# Designing an antibody against a PDZ domain

An aspartate sits on a strand of the PDZ domain of human Rap guanine nucleotide exchange factor 2, facing two arginines of our starting antibody Fv. Every structure and binding outcome here comes from computation, not experiment.

Target: LMTLTKPSREAPLPFILLGGSEKGFGIFVDSVDSGSKATEAGLKRGDQILEVNGQNFENIQLSKAMEILRNNTHLSITVKTNLFVF

Starting design: VH: QVQLQQSGPRLVRPSQTLSLTCAISGDSAPPGRRRASWIRQSPSRGLEWLGRTNLDDPGWNDYAVSVKSRITVNPDTSRNQFTLQLNSVTPEDTALYYCAREQVFSGPYSGWTFDYWGQGTLVTVSS VL: QSALTQPASVSGSPGQSITISCTGTSSDVGGLDYVNWYQQHPDKAPKVLLYEDSKRPSGVSSRFSGSKSGNTASLTISGLQAEDQADYHCSSLLFPGIVVFGGGTKLTVL

Folding the sequences together gives this model.
């Protein structure tokens, strides 16, 4: 579990994701911006996003996942580490 | 203006290593998101993505399954360059090789759009 | 399954609309990720025409439009012009981290 606070809804997230239910996969971390709060929290490439702000991310469309992440400034994120090797 | 300039030999003998360099100038991409790829084109295979790197994270690479055992893409962050090394080439590796930059994006995901391409280098593999 | 299938060729007359398809050949349940389209004139590098299924970069005519439904993306060129004669390539992301291109489509303007 990690908490991320953005200064505004428009502020970029310090990580890049891929996957989504439309591809038959969960949401996974593709990269993490170095020196960011996400790096400090231990987020790494290959981690799976399981839940954001109480919403299940294990079977969510990528576009909907991006809407939730973009539209909230306070994010409570549950991850499962070391799941996927790129 | 963003420009990609390729260099490297145009003739390589079978079993040797194909090496190309791509230099990027005018890039305004944010730190940490300078991604680029090598792509080749031949009549028999069309466009074929080979692999990519992040110039700001040298350990971050992805390679096409078809070449994964023979390919290395190395960034040179200080020179804003990256290289392709393809080992043990055969005549089937004869192709027009491009480097390409991934489009700058602000969202948390990318469609891996190649908005700027190098001029192309025709590499012939023959005895 | 990762290959993207495009028709080898299409043709049209000036002023007509034509559509070029790009279909995933995967046996996976999921649909295509974002699709990009590239235009390539002879002896030139490809040039991005559309990205994220339907978005146009600055400088690309609104005559070019894109759509995607399930496992098939479409590029539509309206008001066909002689300079549209070129090769057209689609690309998409195949999880995990693999980029694939379609075989390409030669458009002939008659």

Numbering is sequential along each chain. Antibody residues are marked VH or VL, and unmarked residues belong to the target. Each round tests one mutation on the reference, the best design so far.

## CDR-H3 and CDR-L1

With aspartate in place of VH Pro108, should we expect to keep, gain or lose binding? A slight gain is predicted, and this becomes the reference. The aspartate gives up packing against Leu13, keeps the Met66 contact and the backbone hydrogen bond to Leu17, and adds a salt bridge to Arg70, a plausible source of the gain.

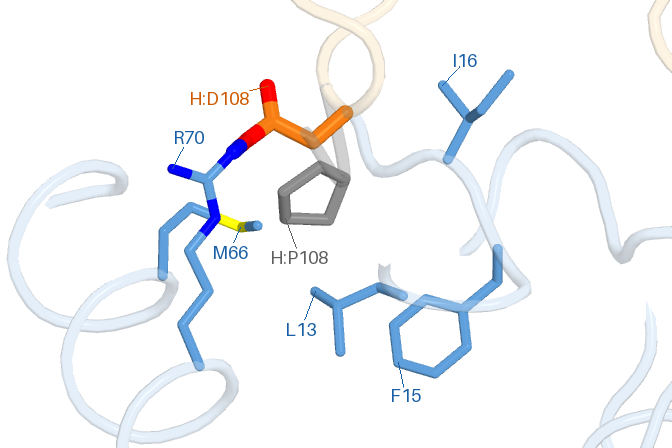
Aspartate (orange) replaces VH Pro108 (gray) near target residues Leu13, Met66 and Arg70 (blue). Each close-up shows one of several predicted models, with close polar atoms joined by dashes; the text counts only contacts that most of the models share.

What does arginine in place of VL Gly31 do to complex formation? It is predicted to change little, so the reference stands. Where glycine has no steady contact, arginine hydrogen-bonds to the backbone of Ser21 and Glu22, perhaps merely replacing bonds to water.

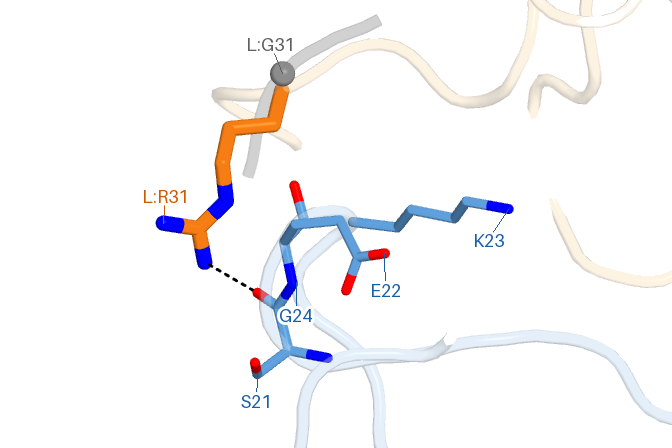
Arginine replaces VL Gly31 near Ser21 and Glu22.

Can histidine in place of VH Tyr109 out-bind the reference? No, it is predicted to fall short. Tyrosine lies against Leu17, Leu18 and Leu62, which may suit a smaller, more polar ring less well. The variant cannot be placed reliably, so its contacts are unknown.

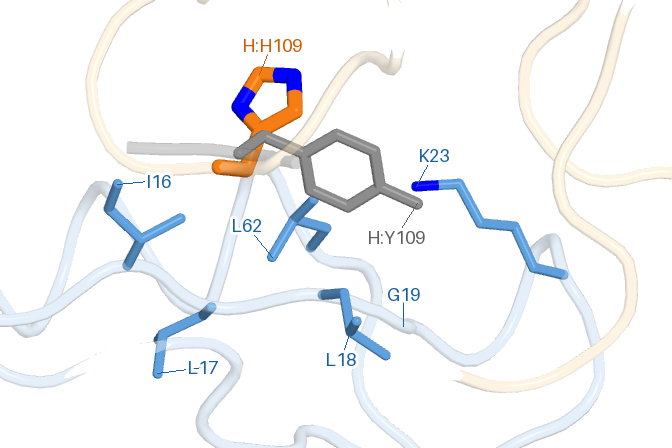
Histidine replaces VH Tyr109 near Leu17, Leu18 and Leu62.

Would leucine in place of VH Val104 be a step backward? No, in the model it is more like standing still. Valine rests on Ile16, whereas the longer leucine only grazes it, so we keep valine.

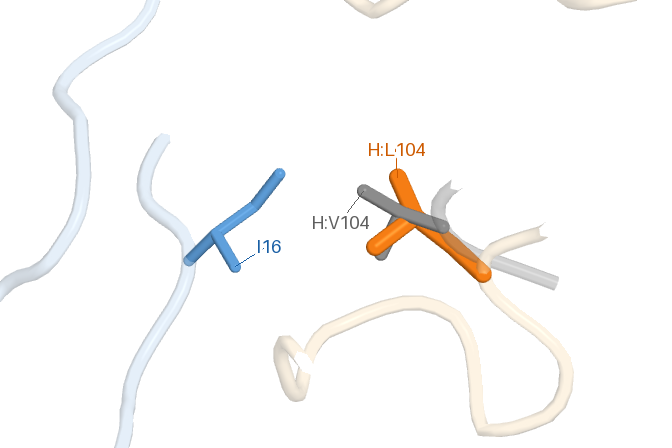
Leucine replaces VH Val104 beside Ile16.

Does tryptophan in place of VL Val29 reduce binding? No, predicted binding holds, and valine stays. Valine skims Lys23 and Gly24, and tryptophan only brushes Glu22, apparently finding nowhere to bury its ring.

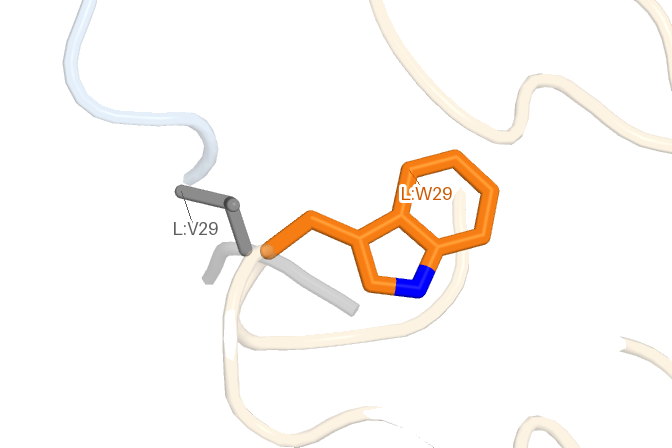
Tryptophan replaces VL Val29, with the old binder overlaid on the new pose and no target residue close enough to draw.

## Around Asp30 and Phe86

Is lysine in place of VH Arg52 likely to keep, gain or lose binding? It is expected to keep it, leaving the reference unchanged. This CDR-H2 position loses its salt bridge to Asp30 and stays near the like-charged Arg45, which suggests that this particular bridge is dispensable.

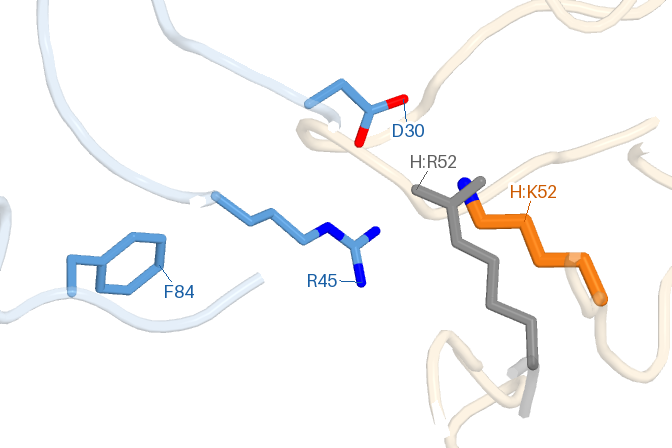
Lysine replaces VH Arg52 near Asp30 and Arg45.

How does complex formation respond to glycine in place of VH Ser110? It is predicted to be unaffected, and serine stays. The side-chain hydrogen bond to Asp30 disappears, but the backbone bond to Leu17, which needs no side chain, survives.

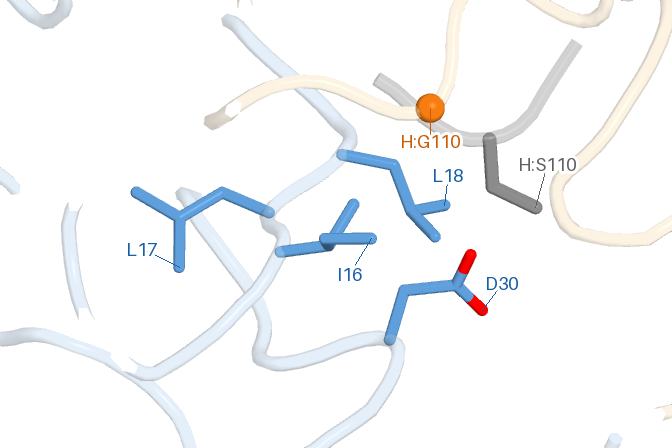
Glycine replaces VH Ser110 near Leu17 and Asp30.

Can alanine in place of VL Gly97 out-bind the reference? Yes, it is predicted to, and we carry it forward. Glycine in this CDR-L3 position scarcely reaches Leu18 and Phe86, while alanine settles against Phe86 and nearby VL Phe95 gains contact with Phe28. The methyl group probably improves the loop's nonpolar fit.

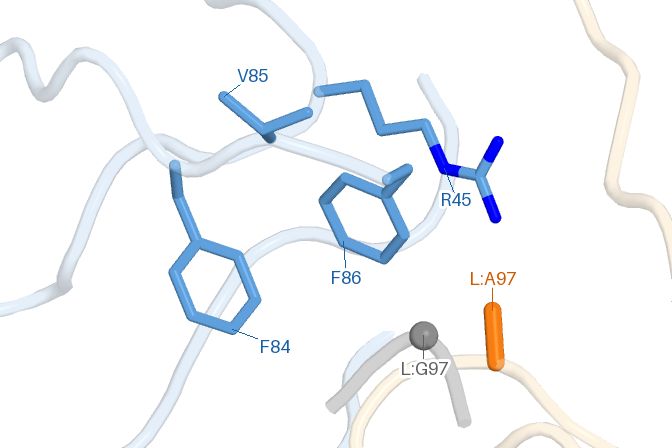
Alanine replaces VL Gly97 near Phe84, Val85 and Phe86.

Would methionine in place of VH Arg35 be a step backward? Yes, predicted binding worsens greatly. This CDR-H1 arginine forms a salt bridge with Asp30 and a hydrogen bond with Ser31. Uncharged methionine makes neither and only grazes Ser31. Of the two arginines facing Asp30, this one appears to matter more.

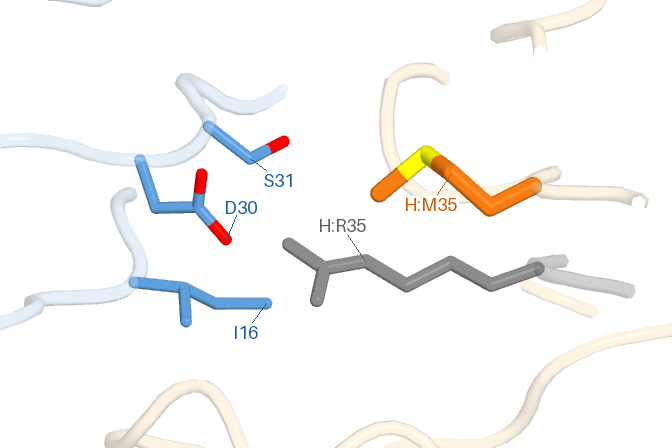
Methionine replaces VH Arg35 near Asp30 and Ser31.

## The groove between strand and helix

Does glutamate in place of VH Ser106 reduce binding? No, modelled binding holds, and we retain serine. A backbone hydrogen bond to Arg70 gives way to a salt bridge, but packing against Met66 and Phe86 is lost elsewhere, possibly cancelling any benefit.

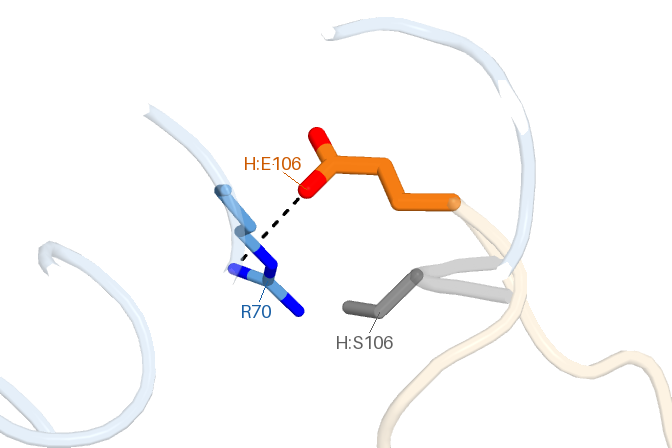
Glutamate replaces VH Ser106 beside Arg70, with the old binder overlaid on the new pose.

With leucine in place of VH Asp108, do we keep, gain or lose binding? A gain is predicted, making this the new reference. Leucine gives up the Arg70 salt bridge and a hydrogen bond to Leu13, but keeps the backbone bond to Leu17. Its packing extends beyond Leu13 and Met66 to Phe15, Leu17 and Leu69. Filling this hydrophobic pocket seems worth more than proline's partial cover or aspartate's charge pair at the rim.

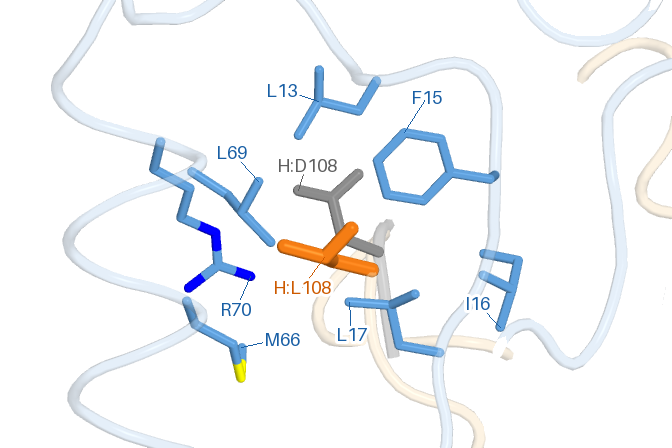
Leucine replaces VH Asp108 among Leu13, Phe15, Leu17, Met66 and Leu69.

What would you predict for glutamate in place of VH Tyr109? Complex formation is predicted to be disfavoured. Tyrosine covers Leu17, Leu18, Leu62 and Met66 and hydrogen-bonds to Lys23, whereas glutamate hardly reaches Met66 and Arg70. Together with the histidine round, this suggests that the patch prefers a large, mostly nonpolar ring.

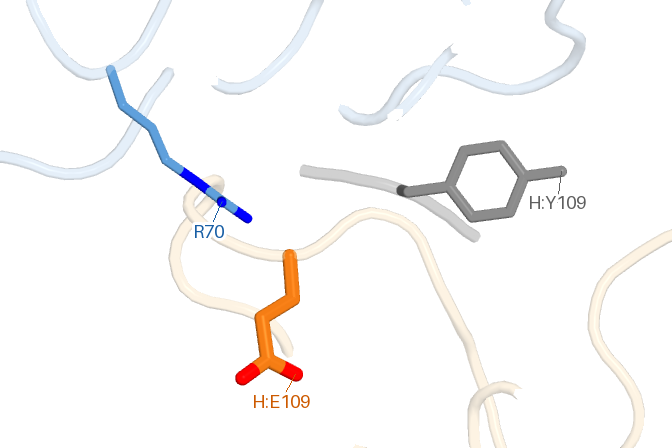
Glutamate replaces VH Tyr109 near Arg70, with the old binder overlaid on the new pose.

## The polar flanks

Can glutamine in place of VL Asp33 out-bind the reference? No, it is predicted to fall far short. Glutamine still touches Lys23, but a neutral hydrogen bond replaces the salt bridge. VH Leu108 and VH Tyr109 also lose some packing, so the charge pair may help seat the whole antibody.

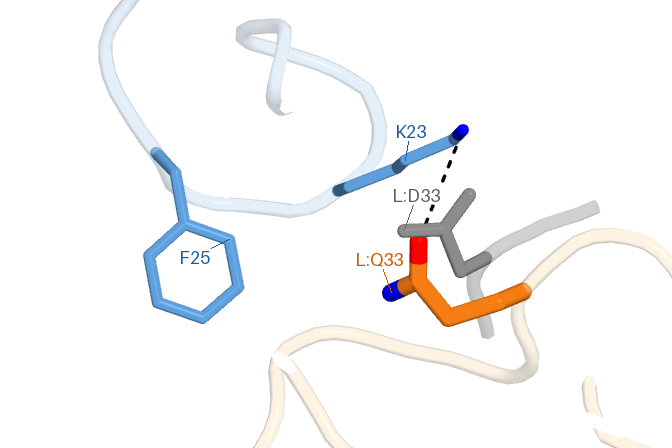
Glutamine replaces VL Asp33 near Lys23 and Phe25.

Would phenylalanine in place of VH Arg33 be a step backward? Yes, computed binding worsens. The ring touches more residues, spanning Pro14 to Ile16 and Ser31 to the target's Asp33. Yet it loses arginine's salt bridge to that aspartate and hydrogen bond to the Leu13 backbone, and broader contact apparently cannot repay them.

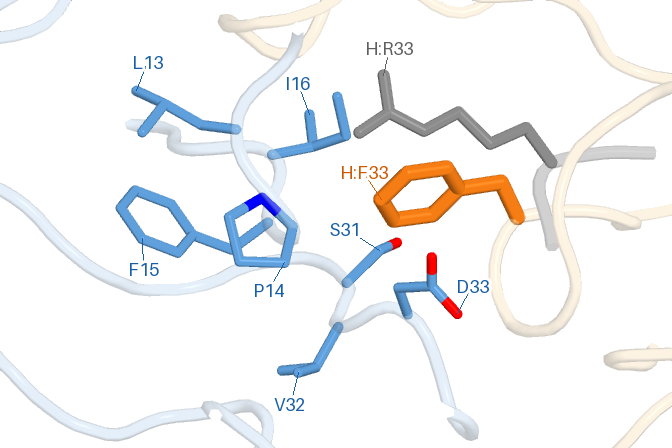
Phenylalanine replaces VH Arg33 near the target's Leu13, Ile16 and Asp33.

Does phenylalanine in place of VH Trp60 reduce binding? No, binding is expected to hold, and tryptophan stays. The smaller ring loses the Ser31 contact and the hydrogen bond to the Asp30 backbone, but still lies against Arg45, which may be enough here.

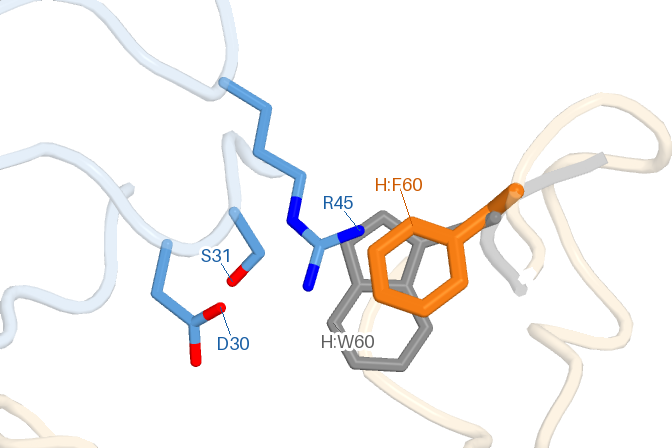
Phenylalanine replaces VH Trp60 near Asp30, Ser31 and Arg45.

## Nonpolar positions in CDR-L3 and CDR-H3

Should isoleucine in place of VL Ala97 keep, gain or lose binding? It is predicted to keep it, so alanine remains. Isoleucine leaves Phe86 and only brushes Leu18, Asp30, Arg45 and Val85. VL Phe95 picks up Phe86, perhaps compensating.

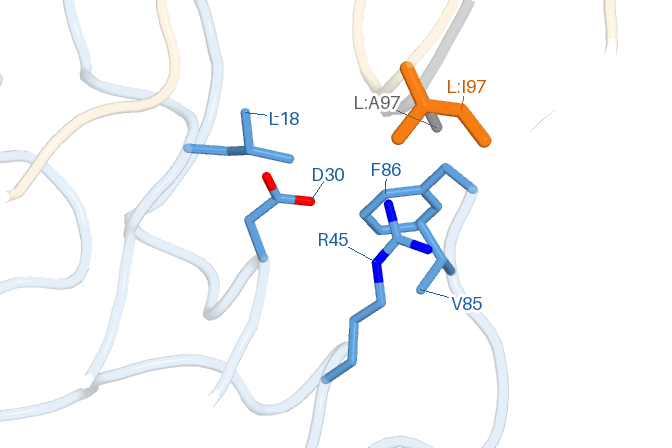
Isoleucine replaces VL Ala97 near Leu18, Val85 and Phe86.

What happens to complex formation with leucine in place of VH Phe105? It is predicted to be unaffected, and the reference stands. Neither side chain makes a lasting contact with the target, so there seems little to gain or lose.

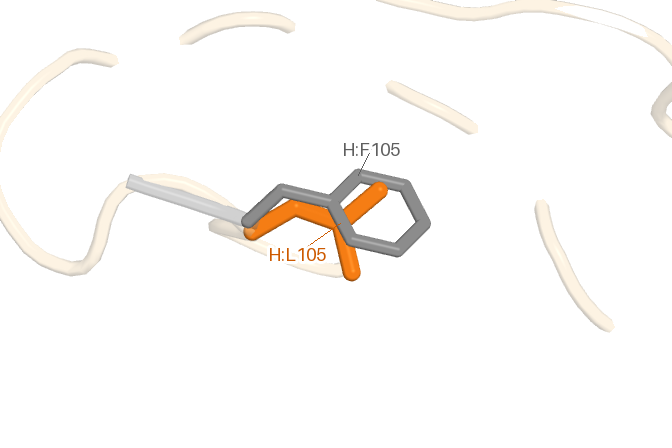
Leucine replaces VH Phe105, with no target residue close enough to draw.

Can glutamate in place of VL Phe95 out-bind the reference? No, its predicted binding is weaker. Phenylalanine nestles against Phe25 and Phe28, while glutamate finds no steady partner and its two following neighbours lose Phe86. A charge is probably a poor match for this aromatic patch.

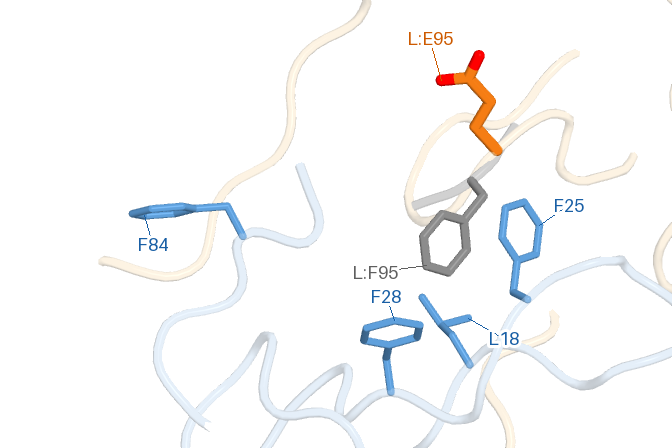
Glutamate replaces VL Phe95 near Phe25 and Phe28.

## The whole interface

The best design overall carries leucine in place of VH Pro108 and alanine in place of VL Gly97. It is predicted to bind far better than the start, with moderate confidence in the modelled interface.

Final design: VH: QVQLQQSGPRLVRPSQTLSLTCAISGDSAPPGRRRASWIRQSPSRGLEWLGRTNLDDPGWNDYAVSVKSRITVNPDTSRNQFTLQLNSVTPEDTALYYCAREQVFSGLYSGWTFDYWGQGTLVTVSS VL: QSALTQPASVSGSPGQSITISCTGTSSDVGGLDYVNWYQQHPDKAPKVLLYEDSKRPSGVSSRFSGSKSGNTASLTISGLQAEDQADYHCSSLLFPAIVVFGGGTKLTVL

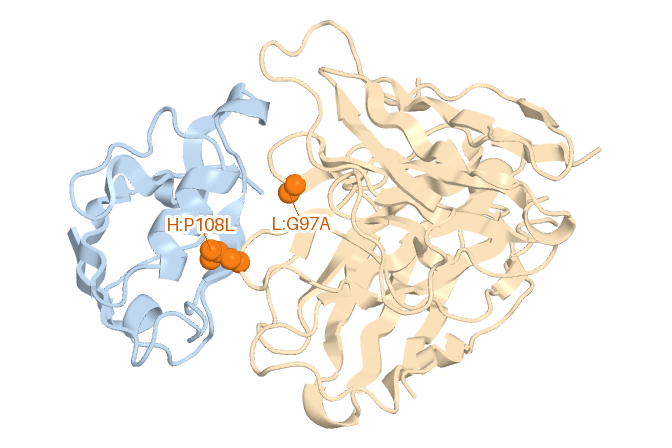
The final complex shows the target in pale blue and the binder in pale orange, with VH Leu108 and VL Ala97 as orange spheres.

So what does this target want? In the groove, the predictions favour an aliphatic side chain at VH 108, a large aromatic at VH 109, and backbone hydrogen bonds to Leu17. On the target's phenylalanines, they favour an aromatic at VL 95 and a nonpolar side chain at VL 97, where alanine suffices. Around these, they favour three charge pairs: VH Arg35 with Asp30, VL Asp33 with Lys23, and VH Arg33 with the target's Asp33.

They argue against neutralising those pairs or putting more polar residues at VH 109 or VL 95. Extra bulk or new polar contacts at the edges bring no clear predicted gain.